# Tuning a minibinder against a DUF402 domain-containing protein

A tryptophan is the landmark of this site on the DUF402 domain-containing protein. It belongs to a hydrophobic patch, and the site also takes in a cluster of aspartates and a basic loop. Every structure and binding verdict here comes from computation, and none is measured.

Target sequence: MKIRFVDATRIRNTIDTDFTGVGTHADYPYIPLGELWISKSLKDEKAVFVALWKLERSMRGKPFRLIREKAKKTLTTPKKTKVAVKKTMRKGTYKIVFVDGATVRAGLDPYFLLGGHGLVYPYIPKNEIWIDTKQDPSETKYTILHEMDEHQRMSKGMSYDDAHDFALAVERMHRRKDGVADFTRG

Starting 70-residue binder: MFEFRRARRILRRLRRYARRSGNPADFALLDRLEDFIDNEFTIENADDVYAALYRLLDEFAAASGDDDDD

Predicted starting complex, target first:
């Protein structure tokens, strides 16, 4: 396995807006077979993502739900590591909570990346949106936009998958409007 | 690192085709496929599942006559 530290912002602006910051070929077809891509902004957490990769390989015949449960049980230290909140703000009816994502991954859920909200992550209060401060700061506004749009659609009964697709489309539109995106479409 | 994100993305593309066609059989098939992905999808069977998903994506796209880039 070869580890590569990548510019996740560039990937989200050019190849795949849905790139969360860590993945392999099974997650993302543009990643070459045998490589583990880790966002440069998460470089100091390499050990966490290598441990996840090893756990996934040791459980390759199990449903992913069981791998996720095992990862939370065996790769987190909830008594030693508390979620660190950097700041909060209000936006509409939402409380935006800026968290140190390394503490969320170490204390609660090693699969937490970028951001999330309470309709997807049971450890997040339902009216809160958590933003991982370990991402590039230029990404913060797009993550907030995505999570708010997704939450609003899910609150009205839309499935996660459909809401996620709409939120990605809205996000791509705003990236293009801001002049940062170059999606190679004719 | 992932929650079947690649497989779920393909499923979402298939559901877009199904909504455009309105074919009830397509919705029923995709509901069964989603249940399989939730409950029977593993790292071991992933290559076979992805091959089937891509084959189905090609079939749905050809039936619609549409070039869906997303």
């Amino acid at each position: 396995m070869k580890i590569r530290f990548v510019d996740a912002t560039r990937i989200r602006n050019t190849i795949d807006t849905d790139f969360t910051g860590v993945g392999t070929h099974a997650d993302y077809p543009y990643i070459p077979l045998g490589e583990l891509w880790i966002s440069k902004s998460l470089k100091d957490e390499k050990a966490v993502f290598v441990a996840l990769w090893k756990l996934e390989r040791s459980m390759r015949g199990k449903p992913f739900r069981l791998i996720r449960e095992k990862a939370k049980k065996t790769l987190t230290t909830p008594k030693k590591t508390k979620v660190a909140v950097k700041k909060t703000m209000r936006k509409g009816t939402y409380k935006i909570v800026f968290v140190d994502g390394a503490t969320v991954r170490a204390g609660l859920d090693p699969y937490f990346l970028l951001g999330g909200h309470g309709l997807v992550y049971p450890y997040i209060p339902k009216n809160e949106i958590w933003i991982d401060t370990k991402q590039d700061p230029s990404e913060t506004k797009y993550t907030i936009l995505h999570e708010m749009d997704e939450h609003q659609r899910m609150s009205k009964g839309m499935s996660y998958d459909d809401a996620h697709d709409f939120a990605l489309a809205v996000e791509r539109m705003h990236r293009r409007k801001d002049g940062v995106a170059d999606f190679t479409r004719g | 690192m992932f929650e079947f994100r690649r497989a779920r993305r393909i499923l979402r593309r298939l559901r877009r085709y199904a909504r455009r066609s309105g074919n009830p059989a397509d919705f029923a098939l995709l509901d069964r496929l989603e249940d399989f992905i939730d409950n029977e999808f593993t790292i071991e069977n992933a290559d076979d599942v992805y091959a089937a998903l891509y084959r189905l994506l090609d079939e749905f796209a050809a039936a619609s006559g549409d070039d869906d880039d997303d």

Initially, binder M1 rests against that tryptophan, target W53. Arginines on binder helix 1 pair with target D18, D161 and D165, while binder residues 42–44 follow the target's R60–K62 loop. Each variant is made from the current lead and compared with it, beginning with this design.

## 1. R8W, R9L, T42S

With R8W, R9L and T42S, predicted binding is weaker. In the lead, R8 and R9 form salt bridges with target D161 and D18 respectively, and T42 lies against target G61 and K62. The variant has no reliable pose, but removing positive charges opposite aspartates is a plausible cost.

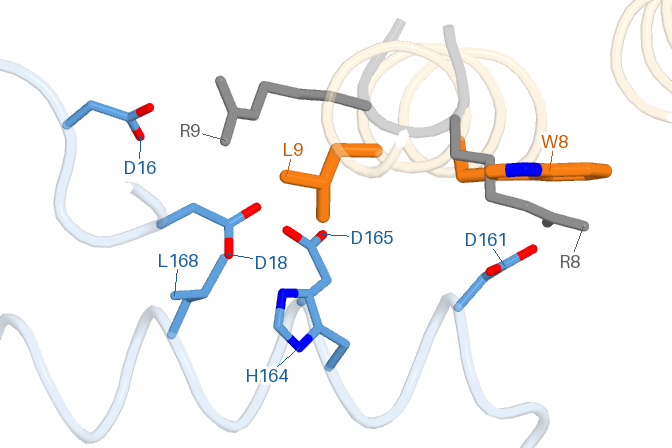
R9L and R8W near target D18 and D161, with old side chains gray, new ones orange and target residues blue. Here and below, any dashes link polar atoms that lie close in one sampled model; the text follows the consensus of the predictions, so the two can differ.

## 2. M1L, T42E

The M1L and T42E variant underperforms in silico. Binder M1 nestles among target V22, L36, L52, W53 and Y111, where branched leucine may fit less well than flexible methionine. T42E also adds charge beside the target loop, and the uncertain placement leaves either change suspect.

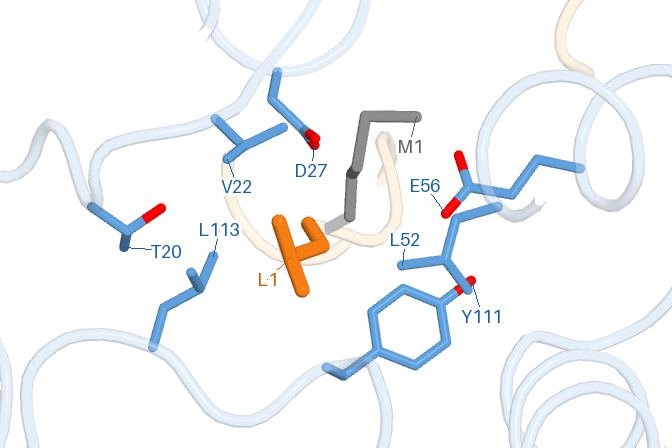
M1L with target V22, L52 and Y111.

## 3. M1T, R19K, E44M

Combining M1T, R19K and E44M reduces predicted binding. Short, polar threonine probably covers the hydrophobic patch poorly. Binder R19 has no consistent partner at this stage, and E44 makes a backbone hydrogen bond with target R60. No dependable pose shows what replaces these contacts.

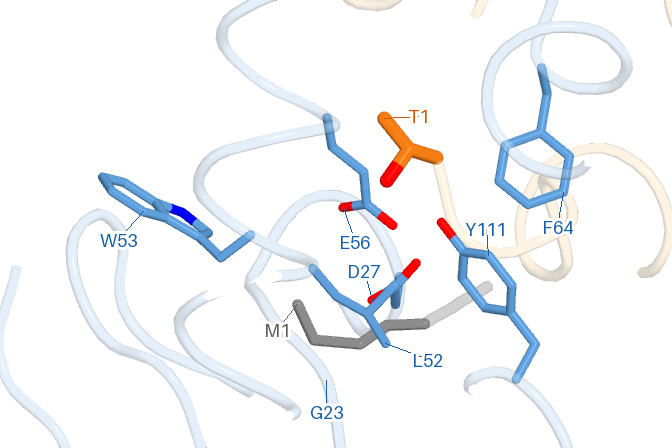
M1T near target L52 and W53, with the variant overlaid on the earlier pose.

## 4. R16A, T42A

Predicted binding drops with R16A and T42A. Binder R16 has no regular target contact, so the loss of threonine's packing on target G61 and K62 is the more obvious candidate. Reduced positive charge could matter too, and the new arrangement is unresolved.

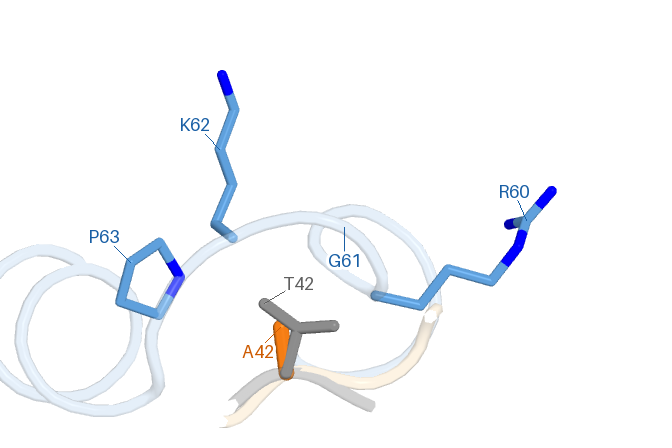
T42A beside target G61 and K62, with the variant overlaid on the earlier pose.

## 5. R5Y, R8H

R5Y with R8H leaves predicted binding essentially unchanged, and the lead stays. Binder R5 pairs with target D18 and hydrogen-bonds to H164, while binder R8 pairs with target D161. The variant cannot be placed reliably, and the contacts do not explain why replacing both arginines is tolerated.

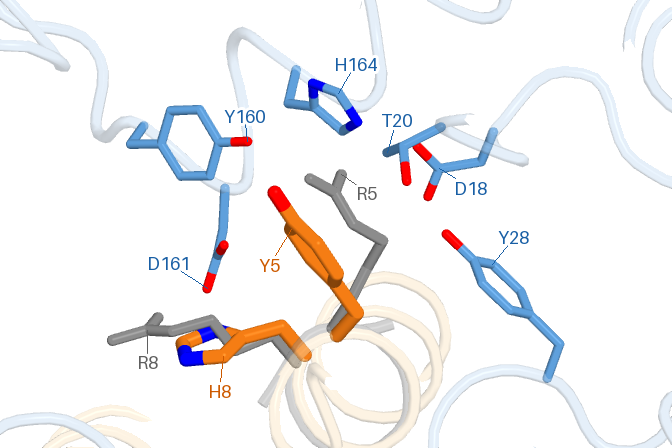
R5Y and R8H near target D18, D161 and H164.

## 6. F4Y, D58R

F4Y plus D58R improves predicted binding, and both carry forward. On helix 1, Y4 keeps the aromatic packing against target F64 and adds a backbone hydrogen bond to target D27. Binder F2 gains one to target E56. Position 58, on helix 3, has no steady contact before or after. This points toward F4Y, although D58R could help by making the binder more positive.

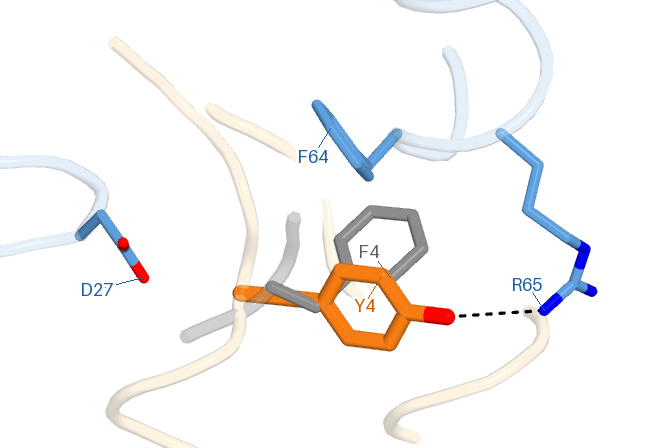
F4Y with target D27, F64 and R65.

## 7. F2N, R5M

Predicted binding is much weaker with F2N and R5M. In the current lead, F2 touches target A26 and F64 and bonds to E56, while R5 has a backbone hydrogen bond to target D27. A ring and a charge disappear together, and without a trustworthy pose their effects are hard to trace.

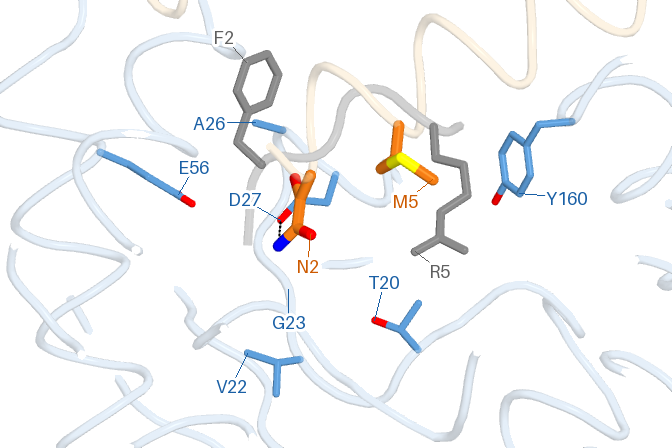
F2N and R5M near target A26, D27 and E56.

## 8. E34S, D48P

The E34S and D48P variant outperforms the lead by a wide margin in silico and replaces it. S34, on helix 2, only grazes target D161, and P48, on helix 3, has no consistent contact. Neither original residue had one either. Elsewhere, binder E3, R9 and R15 gain packing on target A26, Y28 and D162 respectively. Shedding negative charge may ease the approach to the aspartates, but direct contacts hardly explain so large a gain.

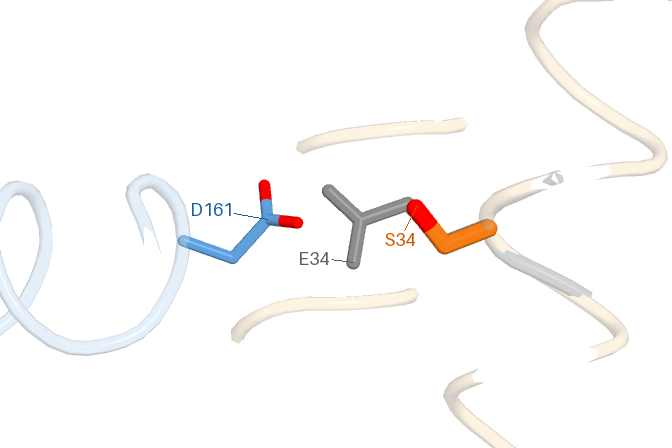
E34S and target D161, with the old binder overlaid on the new pose.

## 9. R19Q, T42S

R19Q and T42S sharply reduce predicted binding. Binder R19 now forms salt bridges with target D162 and D165 and leans on F166, all of which glutamine loses. S42 hydrogen-bonds to the backbone of target R60 but gives up packing on K62 and P63. Binder R15 also lets go of target D162, so both regions probably contribute.

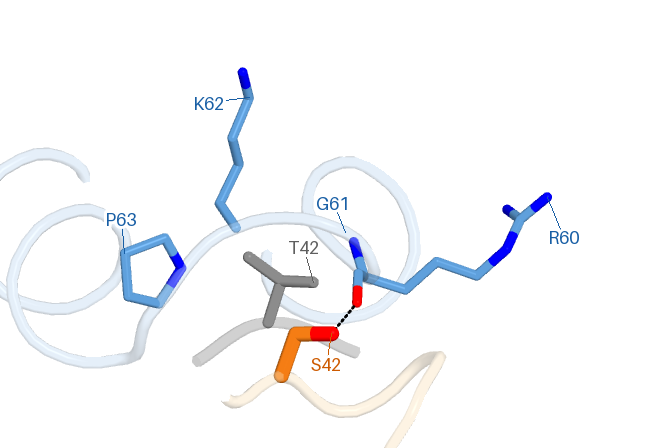
T42S against target R60, G61, K62 and P63.

## 10. R6K, R12K, E44W

Together, R6K, R12K and E44W underperform badly in silico. Binder R12 bridges target D18 and D161, R6 rests on target P29, and E44 lies along target R60 and G61. Lysine keeps the charge but may not span partners as arginine's broad guanidinium group does. With no credible pose, tryptophan's bulk is another possible cause.

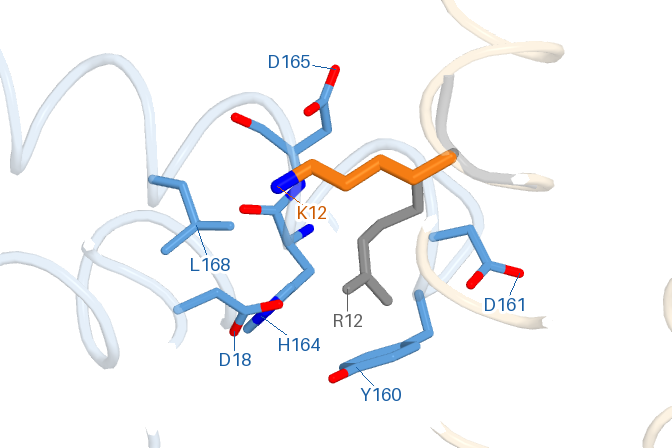
R12K near target D18, D161 and H164, with the variant overlaid on the earlier pose.

## 11. R9L, R15M, I43G

Predicted binding falls steeply with R9L, R15M and I43G. In the lead, R9 packs against target Y28, R15 pairs with target D162, and I43 contacts target E56, R57 and R60. The new pose is uncertain, but methionine cannot form a salt bridge, and glycine removes a side chain and may loosen the loop.

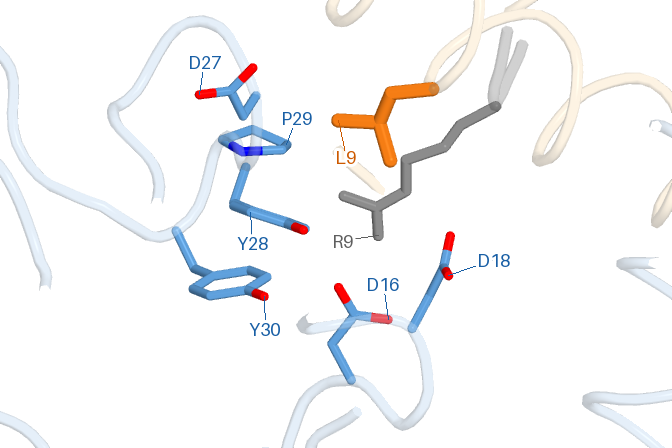
R9L near target D18, D27 and Y28.

## 12. L11K, R12S

L11K with R12S gives far weaker predicted binding. K11 turns a glancing contact with target D161 into a salt bridge, and S12 hydrogen-bonds to target D162. These apparently cannot replace R12's salt bridges to target D18 and D161 or its packing on H164 and D165.

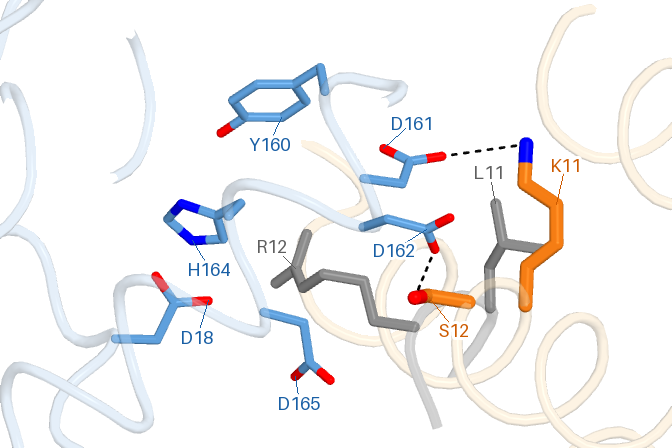
R12S and L11K with target D18, D161 and D162.

## 13. E3V, F41W

E3V and F41W greatly reduce predicted binding. Both sit in binder loops, with E3 against target A26 and F41 brushing target K62, P63 and F64. These modest contacts do not explain the size of the loss, and the variant's placement is unreliable.

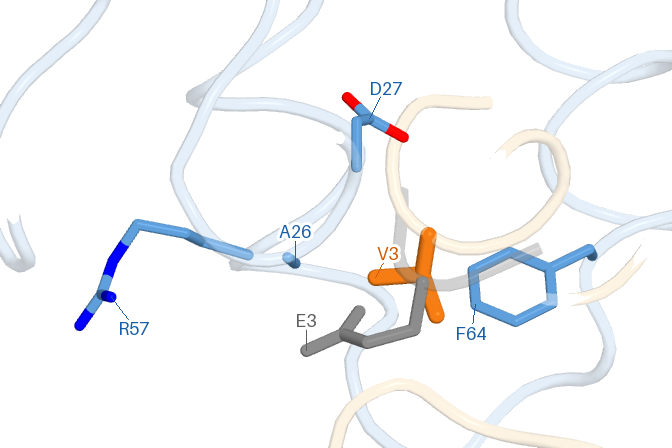
E3V near target A26, R57 and F64.

## 14. R6Q, L11R

The R6Q and L11R pair strongly underperforms in silico. Q6 retains packing on target P29, adds Y28 and hydrogen-bonds to D16, while R11, like leucine, only skims target D161. The cost may lie farther along helix 1, where R19 loses its packing and salt bridge with target D162.

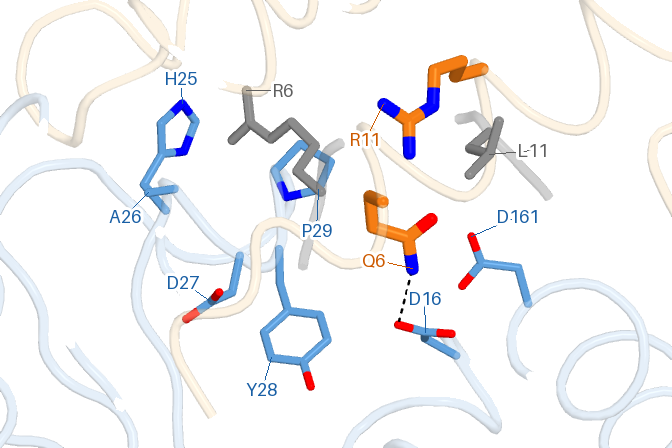
R6Q and L11R with target D16, Y28, P29 and D161.

## 15. F27L, E44R

Predicted binding holds about level with F27L and E44R, so neither is kept. Position 27, on helix 2, has no lasting target contact either way. R44 preserves the backbone-to-backbone hydrogen bond with target R60, which may explain why a charge reversal is tolerated.

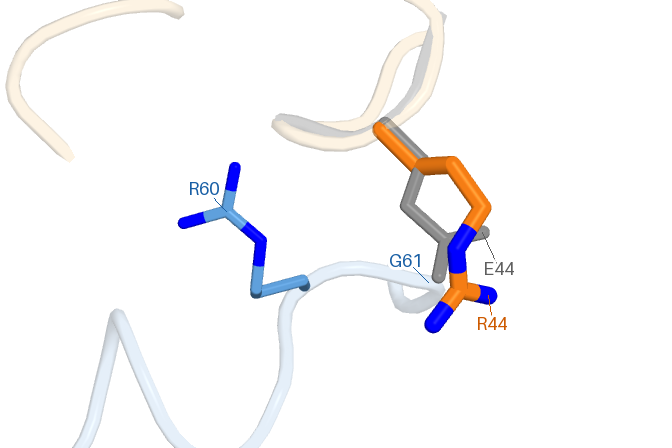
E44R beside target R60 and G61.

## 16. E3S, I43F

With E3S and I43F, predicted binding is reduced. S3 trades packing on target A26 for contact with F64 and hydrogen bonds to D27. F43 keeps the backbone bond to target R60 and reaches A26, but loses R57. The contacts offer no clear reason for the decline.

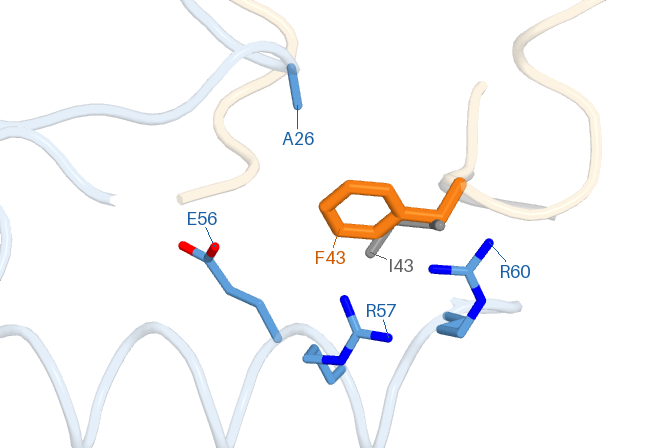
I43F with target A26, E56, R57 and R60.

## 17. F2N, N39E, E44A

F2N, N39E and E44A make predicted binding stronger, and all are kept. N2 loses phenylalanine's contact with target I67 but stays against F64 and hydrogen-bonds to E56. On helix 2, E39 turns a hydrogen bond with target R65 into a salt bridge, and A44 retains the backbone bond to target R60. F2N also appears in variant 7, so its effect may depend on context, or the accompanying changes may decide both results.

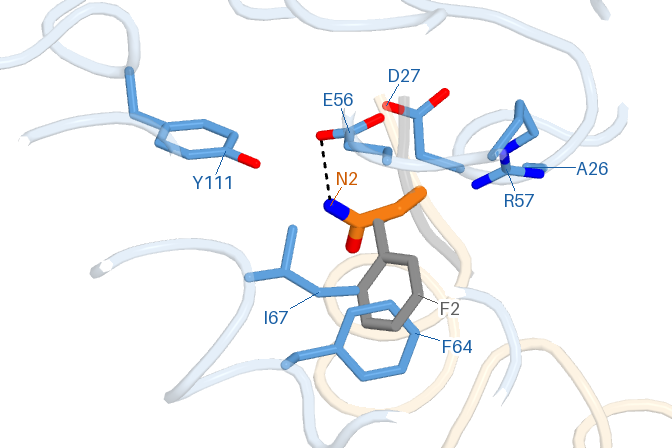
F2N with target D27, E56, F64 and I67.

## The resulting design

Variant 17 is the best overall, with far stronger predicted binding than the start and a confidently modelled interface. It carries F2N, F4Y, E34S, N39E, E44A, D48P and D58R.

Final sequence: MNEYRRARRILRRLRRYARRSGNPADFALLDRLSDFIDEEFTIANADPVYAALYRLLREFAAASGDDDDD

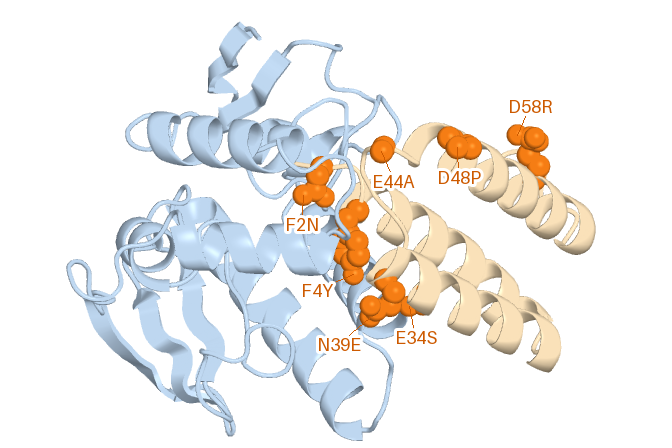
The final complex, with the target pale blue, the binder pale orange and side chains that differ from the start as orange spheres.

## What this target wants

Every variant combines changes, so individual preferences are inferences. The predictions favor an arginine-rich helix 1, particularly R12 between target D18 and D161, R15 at target D162, and R19 at target D162 and D165. Binder R6 and R9 add packing on target P29 and Y28. Removing the acidic side chains at binder positions 34, 48 and 58 accompanies predicted gains, while a glutamate at 39 suits target R65.

They also favor methionine at binder position 1 for the patch around target W53, and tyrosine at 4 against target F64. Along the basic loop, the preferred binder residues are T42 and I43. Position 44 bonds through its backbone and accommodates glutamate, arginine or alanine.

The changes to avoid, going by these predictions, are replacing binder M1, T42 or I43 and shortening R12, even to lysine. Be wary, too, of gaining a local contact at the expense of the salt bridges made by binder R12, R15 and R19.